The target was a DUF2591 domain-containing protein from Trinickia violacea, possibly one domain of it, and the binder was a nanobody.

Target sequence: MHSRARTAAGAGNREGRVHLRRCGSTGEVPRAGGASAAQSGRHIQRRGEAGGQPEIIGAVPRERRSGMEREGKGMNVEELCGAELDYEVALAEGFEAQLCRMYGWSYCRIDVPHHGYSVYEPTHNWQLAGRIYDRQHYTLYPRLDRRAGGAPPVWVWLAEAQNNPHWRGQFVAESPLVAICRLRVAEAAAERTQHQTTARR

Starting nanobody: QVQLVETGGGLVQPGGSLRLSCTASGFTFGYYIWTWYRQAPGKQRELVAVIFASSDRTNYTDSVRGRFTISRDNTKNMVYLQMNSLKPEDTAVYYCNVEGSNSWGQGTQVTVSS

Folding the sequences together gives this model.
């Protein structure tokens, strides 16, 4: 029974319970192959690792140039967390960004002219998410959600694009930063689709 | 150009503690990832701990998790590695670094010996 992803699906649709897609504590980034710390030294390591260079697992310095969004619409924004969400926000904000991994640890960084790389984690940095929230004029408010099975209720946060004349959306998360970030990613994807449809005439 | 100086190493008995310090200079504006690496004789340098300057999020390699703590002091532009419950296999030269930089300090020797 796939309940709606959440959304003000209308006043009549009440199930009394909402399952939030949480960002997991162990896998704020679910890593495939994980850290083989016990096997350190077995695999062939790049000399660059000894020089402090991370593995790039998602990078498109040229993508802002070409503006392509390969995965089309296959992304499930409601499940984005951690470094992947940070990366998608960076792209939505027009940054030249990379999704990096170092010994199984993932993070997003952006290229800052004359500085090199800067970490970009709006999911953990109120200055970054707050700038987005303020510029986009999002609505952000808390809500107490009931849990299934008699579990204690949990406070969640909703971010809504109520003031966008071209698109409506909302996202829920236990973190207000994550809610803002998911909303921004979805908003930008909608903007690209509308822009492409117009340009195709 | 980033300049890094590590201090605080020494000889310690198994089960003991040390606190390493890293002083850094030469930065421009940005959020950096601070790292500690270590290199034992005859082995490749390995990442030990990381802290994100923008959020103070931390992570550790499994062999030190629960025993080592990375932290930073923004007012002094310093990064620390508190090492507790030291074991002989922690013996190494320890280096701090900024992710993406090719600059390295001289490191500080930690020797855990019974």
């Amino acid at each position: 029974m796939h309940s709606r992803a959440r959304t003000a699906a209308g006043a009549g649709n009440r199930e009394g319970r909402v399952h939030l897609r949480r960002c997991g504590s162990t896998g704020e980034v679910p890593r495939a192959g994980g850290a083989s710390a016990a096997q350190s030294g077995r695999h062939i390591q790049r000399r660059g690792e000894a020089g402090g260079q991370p593995e790039i697992i998602g990078a498109v310095p040229r993508e802002r140039r070409s503006g392509m969004e390969r995965e089309g619409k296959g992304m499930n924004v409601e499940e984005l967390c951690g470094a992947e969400l940070d990366y998608e926000v960076a792209l939505a904000e027009g940054f030249e960004a990379q999704l990096c991994r170092m010994y199984g640890w993932s993070y997003c960084r952006i290229d800052v002219p004359h500085h090199g790389y800067s970490v970009y984690e709006p999911t953990h940095n109120w200055q970054l998410a707050g700038r987005i929230y303020d510029r986009q004029h999002y609505t952000l408010y808390p809500r107490l959600d009931r849990r299934a099975g008699g579990a204690p209720p949990v406070w969640v946060w909703l971010a809504e694009a109520q003031n966008n004349p071209h698109w409506r959306g909302q996202f829920v998360a236990e973190s207000p930063l994550v809610a803002i970030c998911r909303l921004r990613v979805a908003e930008a994807a909608a903007e690209r689709t509308q822009h492409q449809t117009t340009a195709r005439r | 150009q980033v300049q890094l100086v590590e201090t605080g190493g020494g000889l310690v008995q198994p089960g003991g503690s040390l606190r390493l310090s890293c002083t850094a200079s030469g930065f421009t504006f940005g959020y950096y990832i601070w790292t500690w690496y270590r290199q034992a004789p005859g082995k490749q340098r390995e990442l030990v701990a990381v802290i994100f300057a923008s959020s103070d999020r931390t992570n550790y390699t499994d062999s030190v998790r629960g025993r080592f703590t990375i932290s930073r002091d923004n007012t002094k532009n310093m990064v620390y590695l508190q090492m507790n419950s030291l074991k002989p296999e922690d013996t190494a030269v320890y280096y701090c670094n900024v992710e993406g930089s090719n600059s390295w300090g001289q490191g500080t020797q930690v020797t855990v010996s019974s």

The site centred on target strands carrying W105, Y107 and V119, beside loop residues including E121 and H124. Numbering is sequential along each chain, not by an antibody scheme. Every structure and effect here came from computation, and none was measured.

## Position 32

With Y to P at position 32, in CDR1, the binder was predicted to bind more strongly than the starting design. The tyrosine had only grazed target V119, and the proline made no stable contact, so the benefit was probably indirect, perhaps from a stiffer loop. The pose shifted, binder Y31 reached target L128, and binder E99 hydrogen-bonded to target Y103. This became the parent sequence.

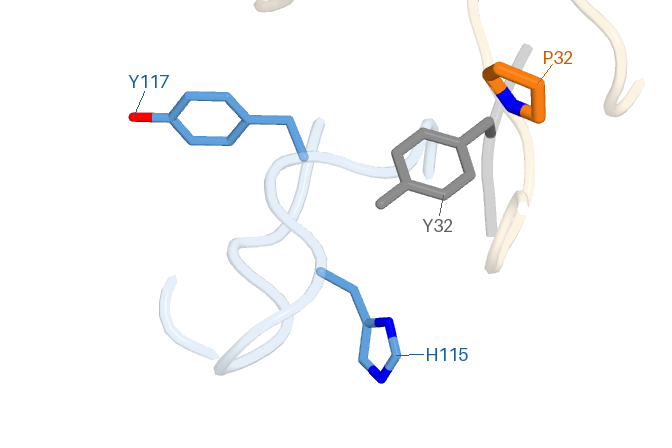
Y to P at position 32 near target H115 and Y117, with the old side chain gray, the new one orange and target residues blue. Each close-up shows one of several predicted models, with close polar atoms joined by dashes; a bond that most other predictions lack is treated as absent in the text.

## Position 55

The mutant with S to E at position 55, in CDR2, had far poorer predicted binding than the parent sequence. The serine had hydrogen-bonded to target E121 and rested against H124. The mutant could not be placed reliably, but a carboxylate beside that glutamate would plausibly be repelled.

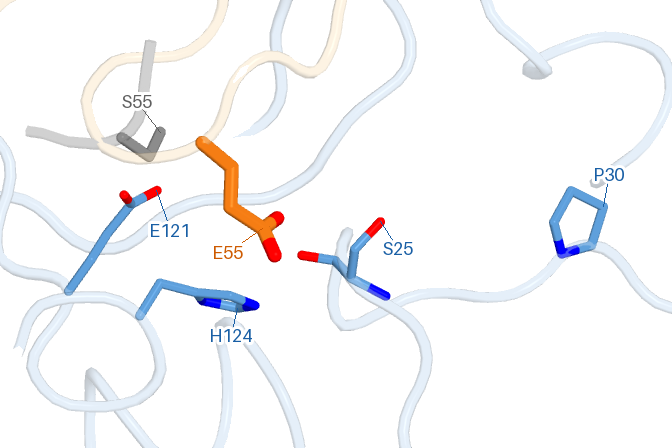
S to E at position 55, with target E121 and H124.

## Positions 31 and 99

Y to H at position 31 and E to L at position 99 together shifted predicted binding sharply for the worse. Y31 had made backbone hydrogen bonds to target S118 and V119, bonded to N125 and Q127, and touched L128; histidine kept only the S118 bond. In CDR3, E99 had hydrogen-bonded to target Y103 and Y107 and formed a salt bridge with R109, whereas leucine merely lay against M102 and Y107. Either loss could have been responsible.

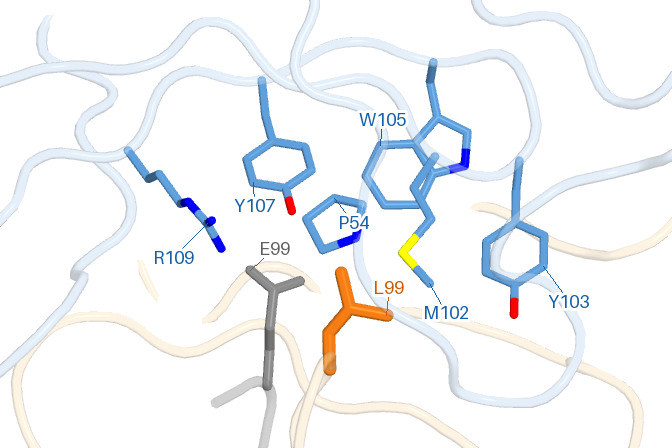
E to L at position 99, with target M102, Y103, Y107 and R109.

## Position 33

I to M at position 33, in CDR1, came out as a predicted loss. Isoleucine had nestled against target Y103, Y107 and V119, while methionine reached M102 and kept only Y107. The branched side chain probably suited this hydrophobic patch better than a flexible, linear one.

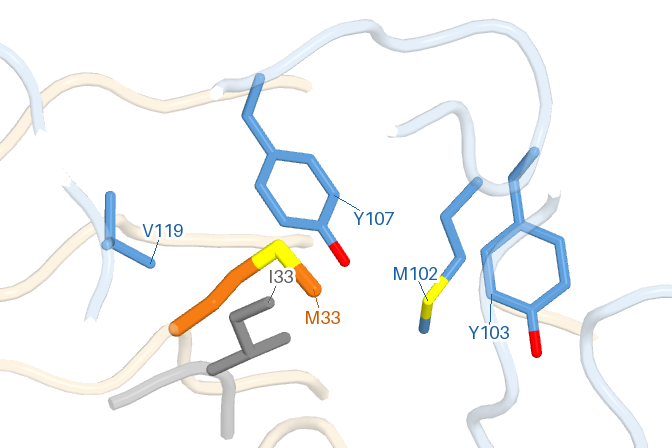
I to M at position 33, with target M102, Y103, Y107 and V119.

## Position 57

When R was changed to Y at position 57, in CDR2, predicted affinity fell steeply. Arginine had lain against target W105 and formed a salt bridge with E121. The mutant's placement was uncertain, but a neutral ring cannot supply that charge pairing.

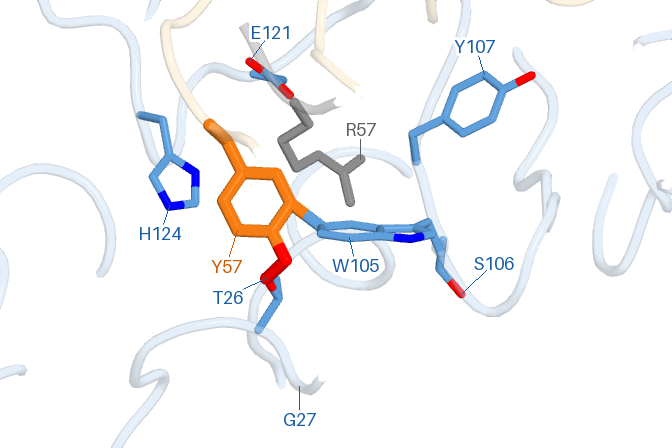
R to Y at position 57, with target W105, E121 and H124.

## Positions 29 and 52

With F to Y at position 29 and F to W at position 52, the binder was modelled as weaker than the parent sequence. In CDR1, Y29 retained the contacts with target V112 and H115. In CDR2, F52 had touched target Y103, W105, Y107 and V119; tryptophan lost Y103, as did binder E99. The larger ring may have crowded the site, though neither mutation was tested alone.

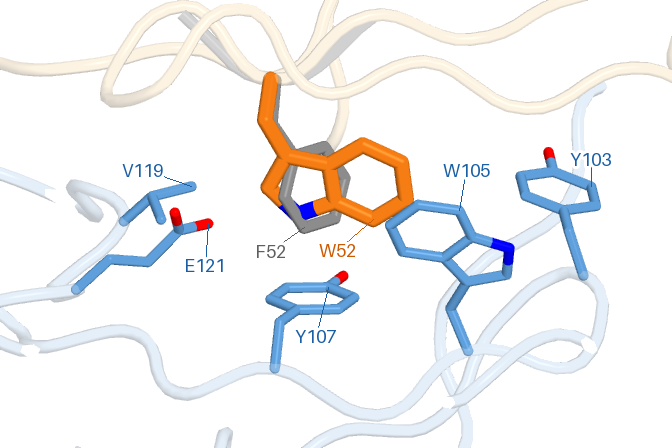
F to W at position 52, with target Y103, W105, Y107 and V119.

## Position 57

The mutant with R to N at position 57 was far inferior to the parent sequence in predicted binding, and no reliable pose emerged. Asparagine is polar but short and neutral. Like tyrosine, it removed the charge facing target E121, suggesting that the salt bridge mattered.

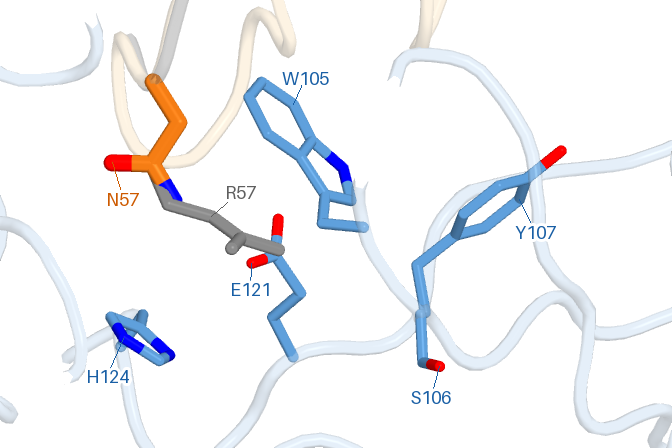
R to N at position 57, overlaid on the parent pose, with target W105 and E121.

## Position 52

F to I at position 52 moved predicted binding unfavorably. Isoleucine touched target W105 and E121 but gave up Y103, Y107 and V119, and binder Y31 lost its bonds to target S118, V119 and Q127. Hydrophobicity alone seemed insufficient without the flat ring.

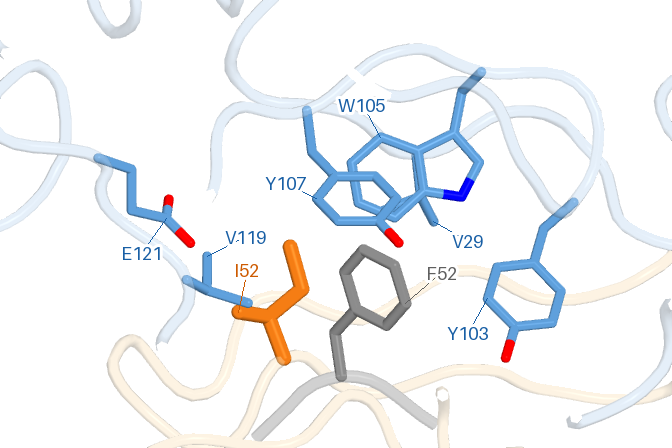
F to I at position 52, with target Y103, W105, Y107, V119 and E121.

## Positions 31 and 33

For Y to F at position 31 with I to L at position 33, the computed verdict was a loss. F31 kept the backbone bonds but, lacking the hydroxyl, made none to target N125 or Q127, and it also left L128. L33 held only target Y107, losing Y103 and V119. Both changes were conservative, and either could have been costly.

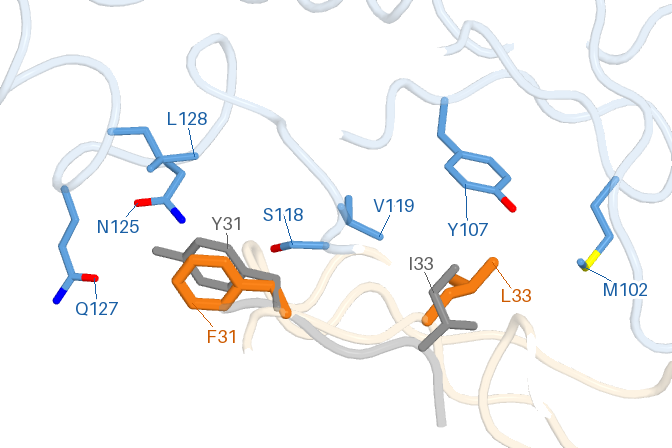
Y to F at position 31 and I to L at position 33, with target Y107, V119, N125, Q127 and L128.

## Positions 29 and 54

After F to Q at position 29 and S to F at position 54, expected affinity dropped greatly, and the complex could not be modelled with confidence. F29 had lain against target V112 and H115. In CDR2, S54 had touched target V119 and hydrogen-bonded to E121 and, through its backbone, N125. A bulky ring may not have fitted that polar spot, but the two effects were inseparable.

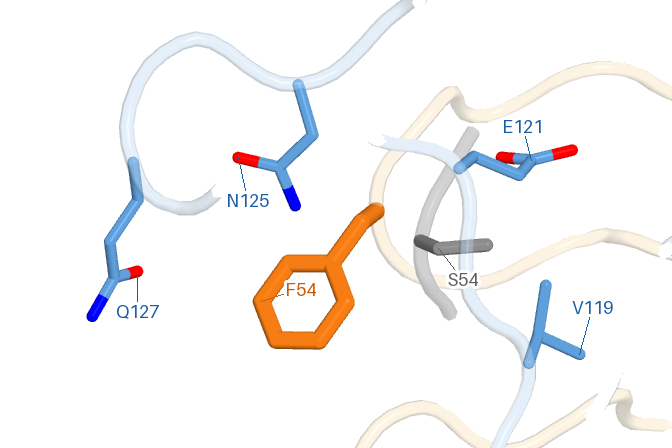
S to F at position 54, with target V119, E121, N125 and Q127.

## Positions 31 and 59

With Y to N at position 31 and N to V at position 59, the binder was a weaker predicted partner. N31 only brushed target V119. In CDR2, N59 had touched target I44 and W105 and hydrogen-bonded to the Y103 backbone, which a valine side chain cannot do; V59 just skimmed target T26 and G27. Both positions lost their hydrogen bonds as the pose moved.

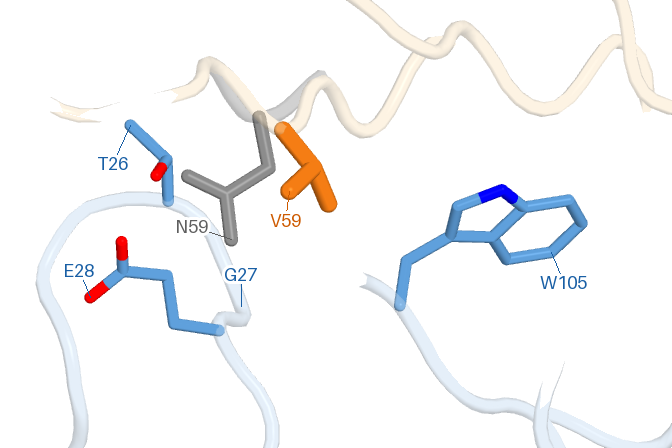
N to V at position 59, with the parent overlaid on the new pose and target T26, G27 and W105.

## Position 33

Set against the parent sequence, I to V at position 33 gave inferior modelled binding. Valine kept target Y107 but lost Y103 and V119. Branching alone evidently did not suffice, and the patch seemed to need isoleucine's reach as well.

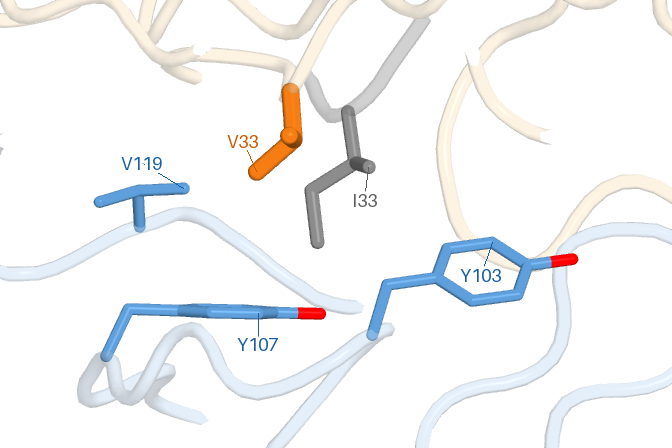
I to V at position 33, with target Y103, Y107 and V119.

## Position 52

F to Q at position 52 weakened predicted binding. Glutamine touched target W105 and hydrogen-bonded to the S106 backbone, but lost the ring's other partners, and binder Y31 lost its backbone bonds. The new polar contact apparently could not replace the aromatic packing.

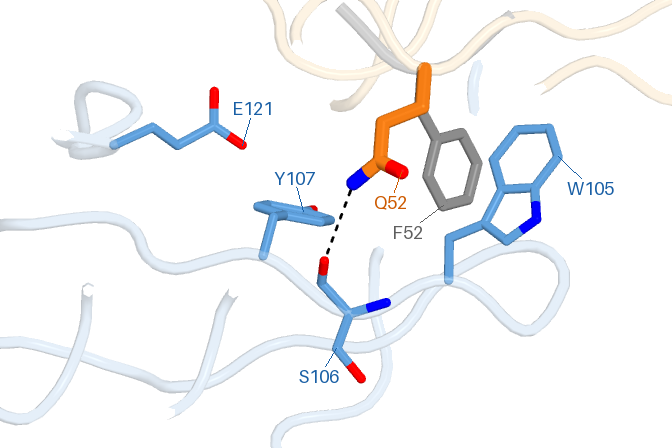
F to Q at position 52, with the parent overlaid on the new pose and target W105, S106 and Y107.

## Position 50

V to Q at position 50, in CDR2, registered as a large predicted loss. Valine had sat against target Y103, whereas glutamine only skirted M102, Y103 and W105, and binder I33 lost Y103 too. A longer, polar side chain probably disturbed the packing around that ring.

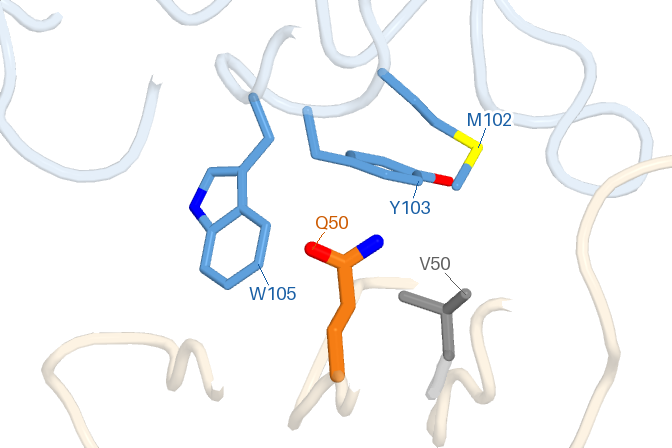
V to Q at position 50, with target M102, Y103 and W105.

## Position 54

With S changed to Y at position 54, computed affinity fell. Tyrosine lay against target H124 and N125 without the serine's hydrogen bonds, and binder Y31 lost its backbone bonds to target S118 and V119. As may have happened with phenylalanine, the ring seemed too large for this spot.

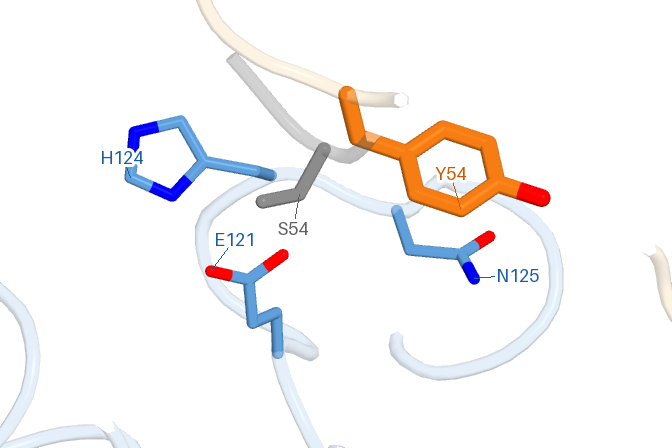
S to Y at position 54, with the parent overlaid on the new pose and target E121, H124 and N125.

## Positions 31 and 33

The binder with Y to N at position 31 and I to L at position 33 was predicted to be weaker than the parent sequence. N31 kept only the backbone bond to target V119, probably being too short to reach N125 and Q127. L33 again touched only target Y107. Neither mutation could be blamed individually.

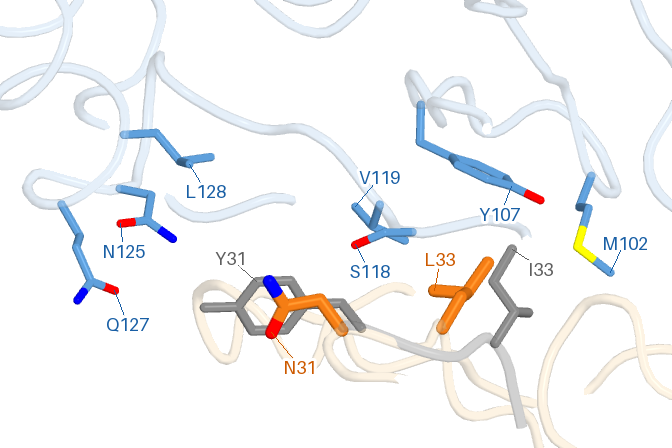
Y to N at position 31 and I to L at position 33, with target Y107, V119, N125 and Q127.

## Positions 29 and 99

The mutant with F to S at position 29 and E to D at position 99 had better predicted binding than the parent sequence. S29 gave up target V112 and hardly met H115. The shorter D99 kept its hydrogen bond and packing with target Y103 but lost Y107 and the R109 salt bridge. These thinner contacts did not explain the gain, and neither mutation could be credited alone. Both were carried forward.

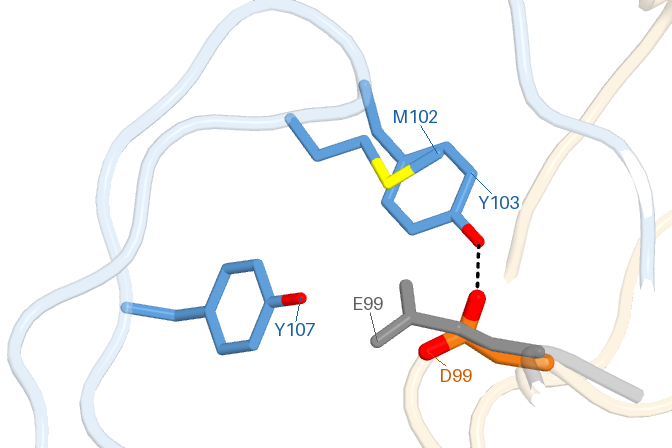
E to D at position 99, with the parent overlaid on the new pose and target M102, Y103 and Y107.

## The design and its target

The best design combined F to S at position 29, Y to P at position 32 and E to D at position 99. Its predicted binding was far better than the starting design's, with moderate confidence in the modelled interface.

Final sequence: QVQLVETGGGLVQPGGSLRLSCTASGFTSGYPIWTWYRQAPGKQRELVAVIFASSDRTNYTDSVRGRFTISRDNTKNMVYLQMNSLKPEDTAVYYCNVDGSNSWGQGTQVTVSS

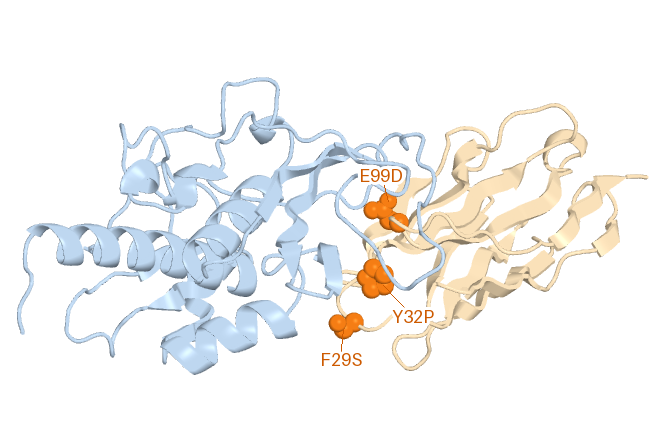
The final complex, with the target pale blue, the binder pale orange and the mutated side chains as orange spheres.

The predictions favored a close hydrophobic fit to target Y103, W105, Y107 and V119, supplied by binder I33, V50 and F52. Larger, smaller or more polar replacements fared worse wherever tried. Around target E121, they favored small hydrogen-bonding serines at binder positions 54 and 55 and a positive arginine at 57.

Binder Y31, bridging to target N125 and Q127, and N59, bonding to the target Y103 backbone, also seemed worth keeping, although both were only changed in pairs. Proline was favored at binder position 32, and an acid at 99 bonded to target Y103, while the ring at 29 and the salt bridge to target R109 appeared dispensable. The changes to avoid, on these predictions, were an acid at 55, a neutral residue at 57, a bulky ring at 54, and anything that loosened the packing around the target's aromatic patch.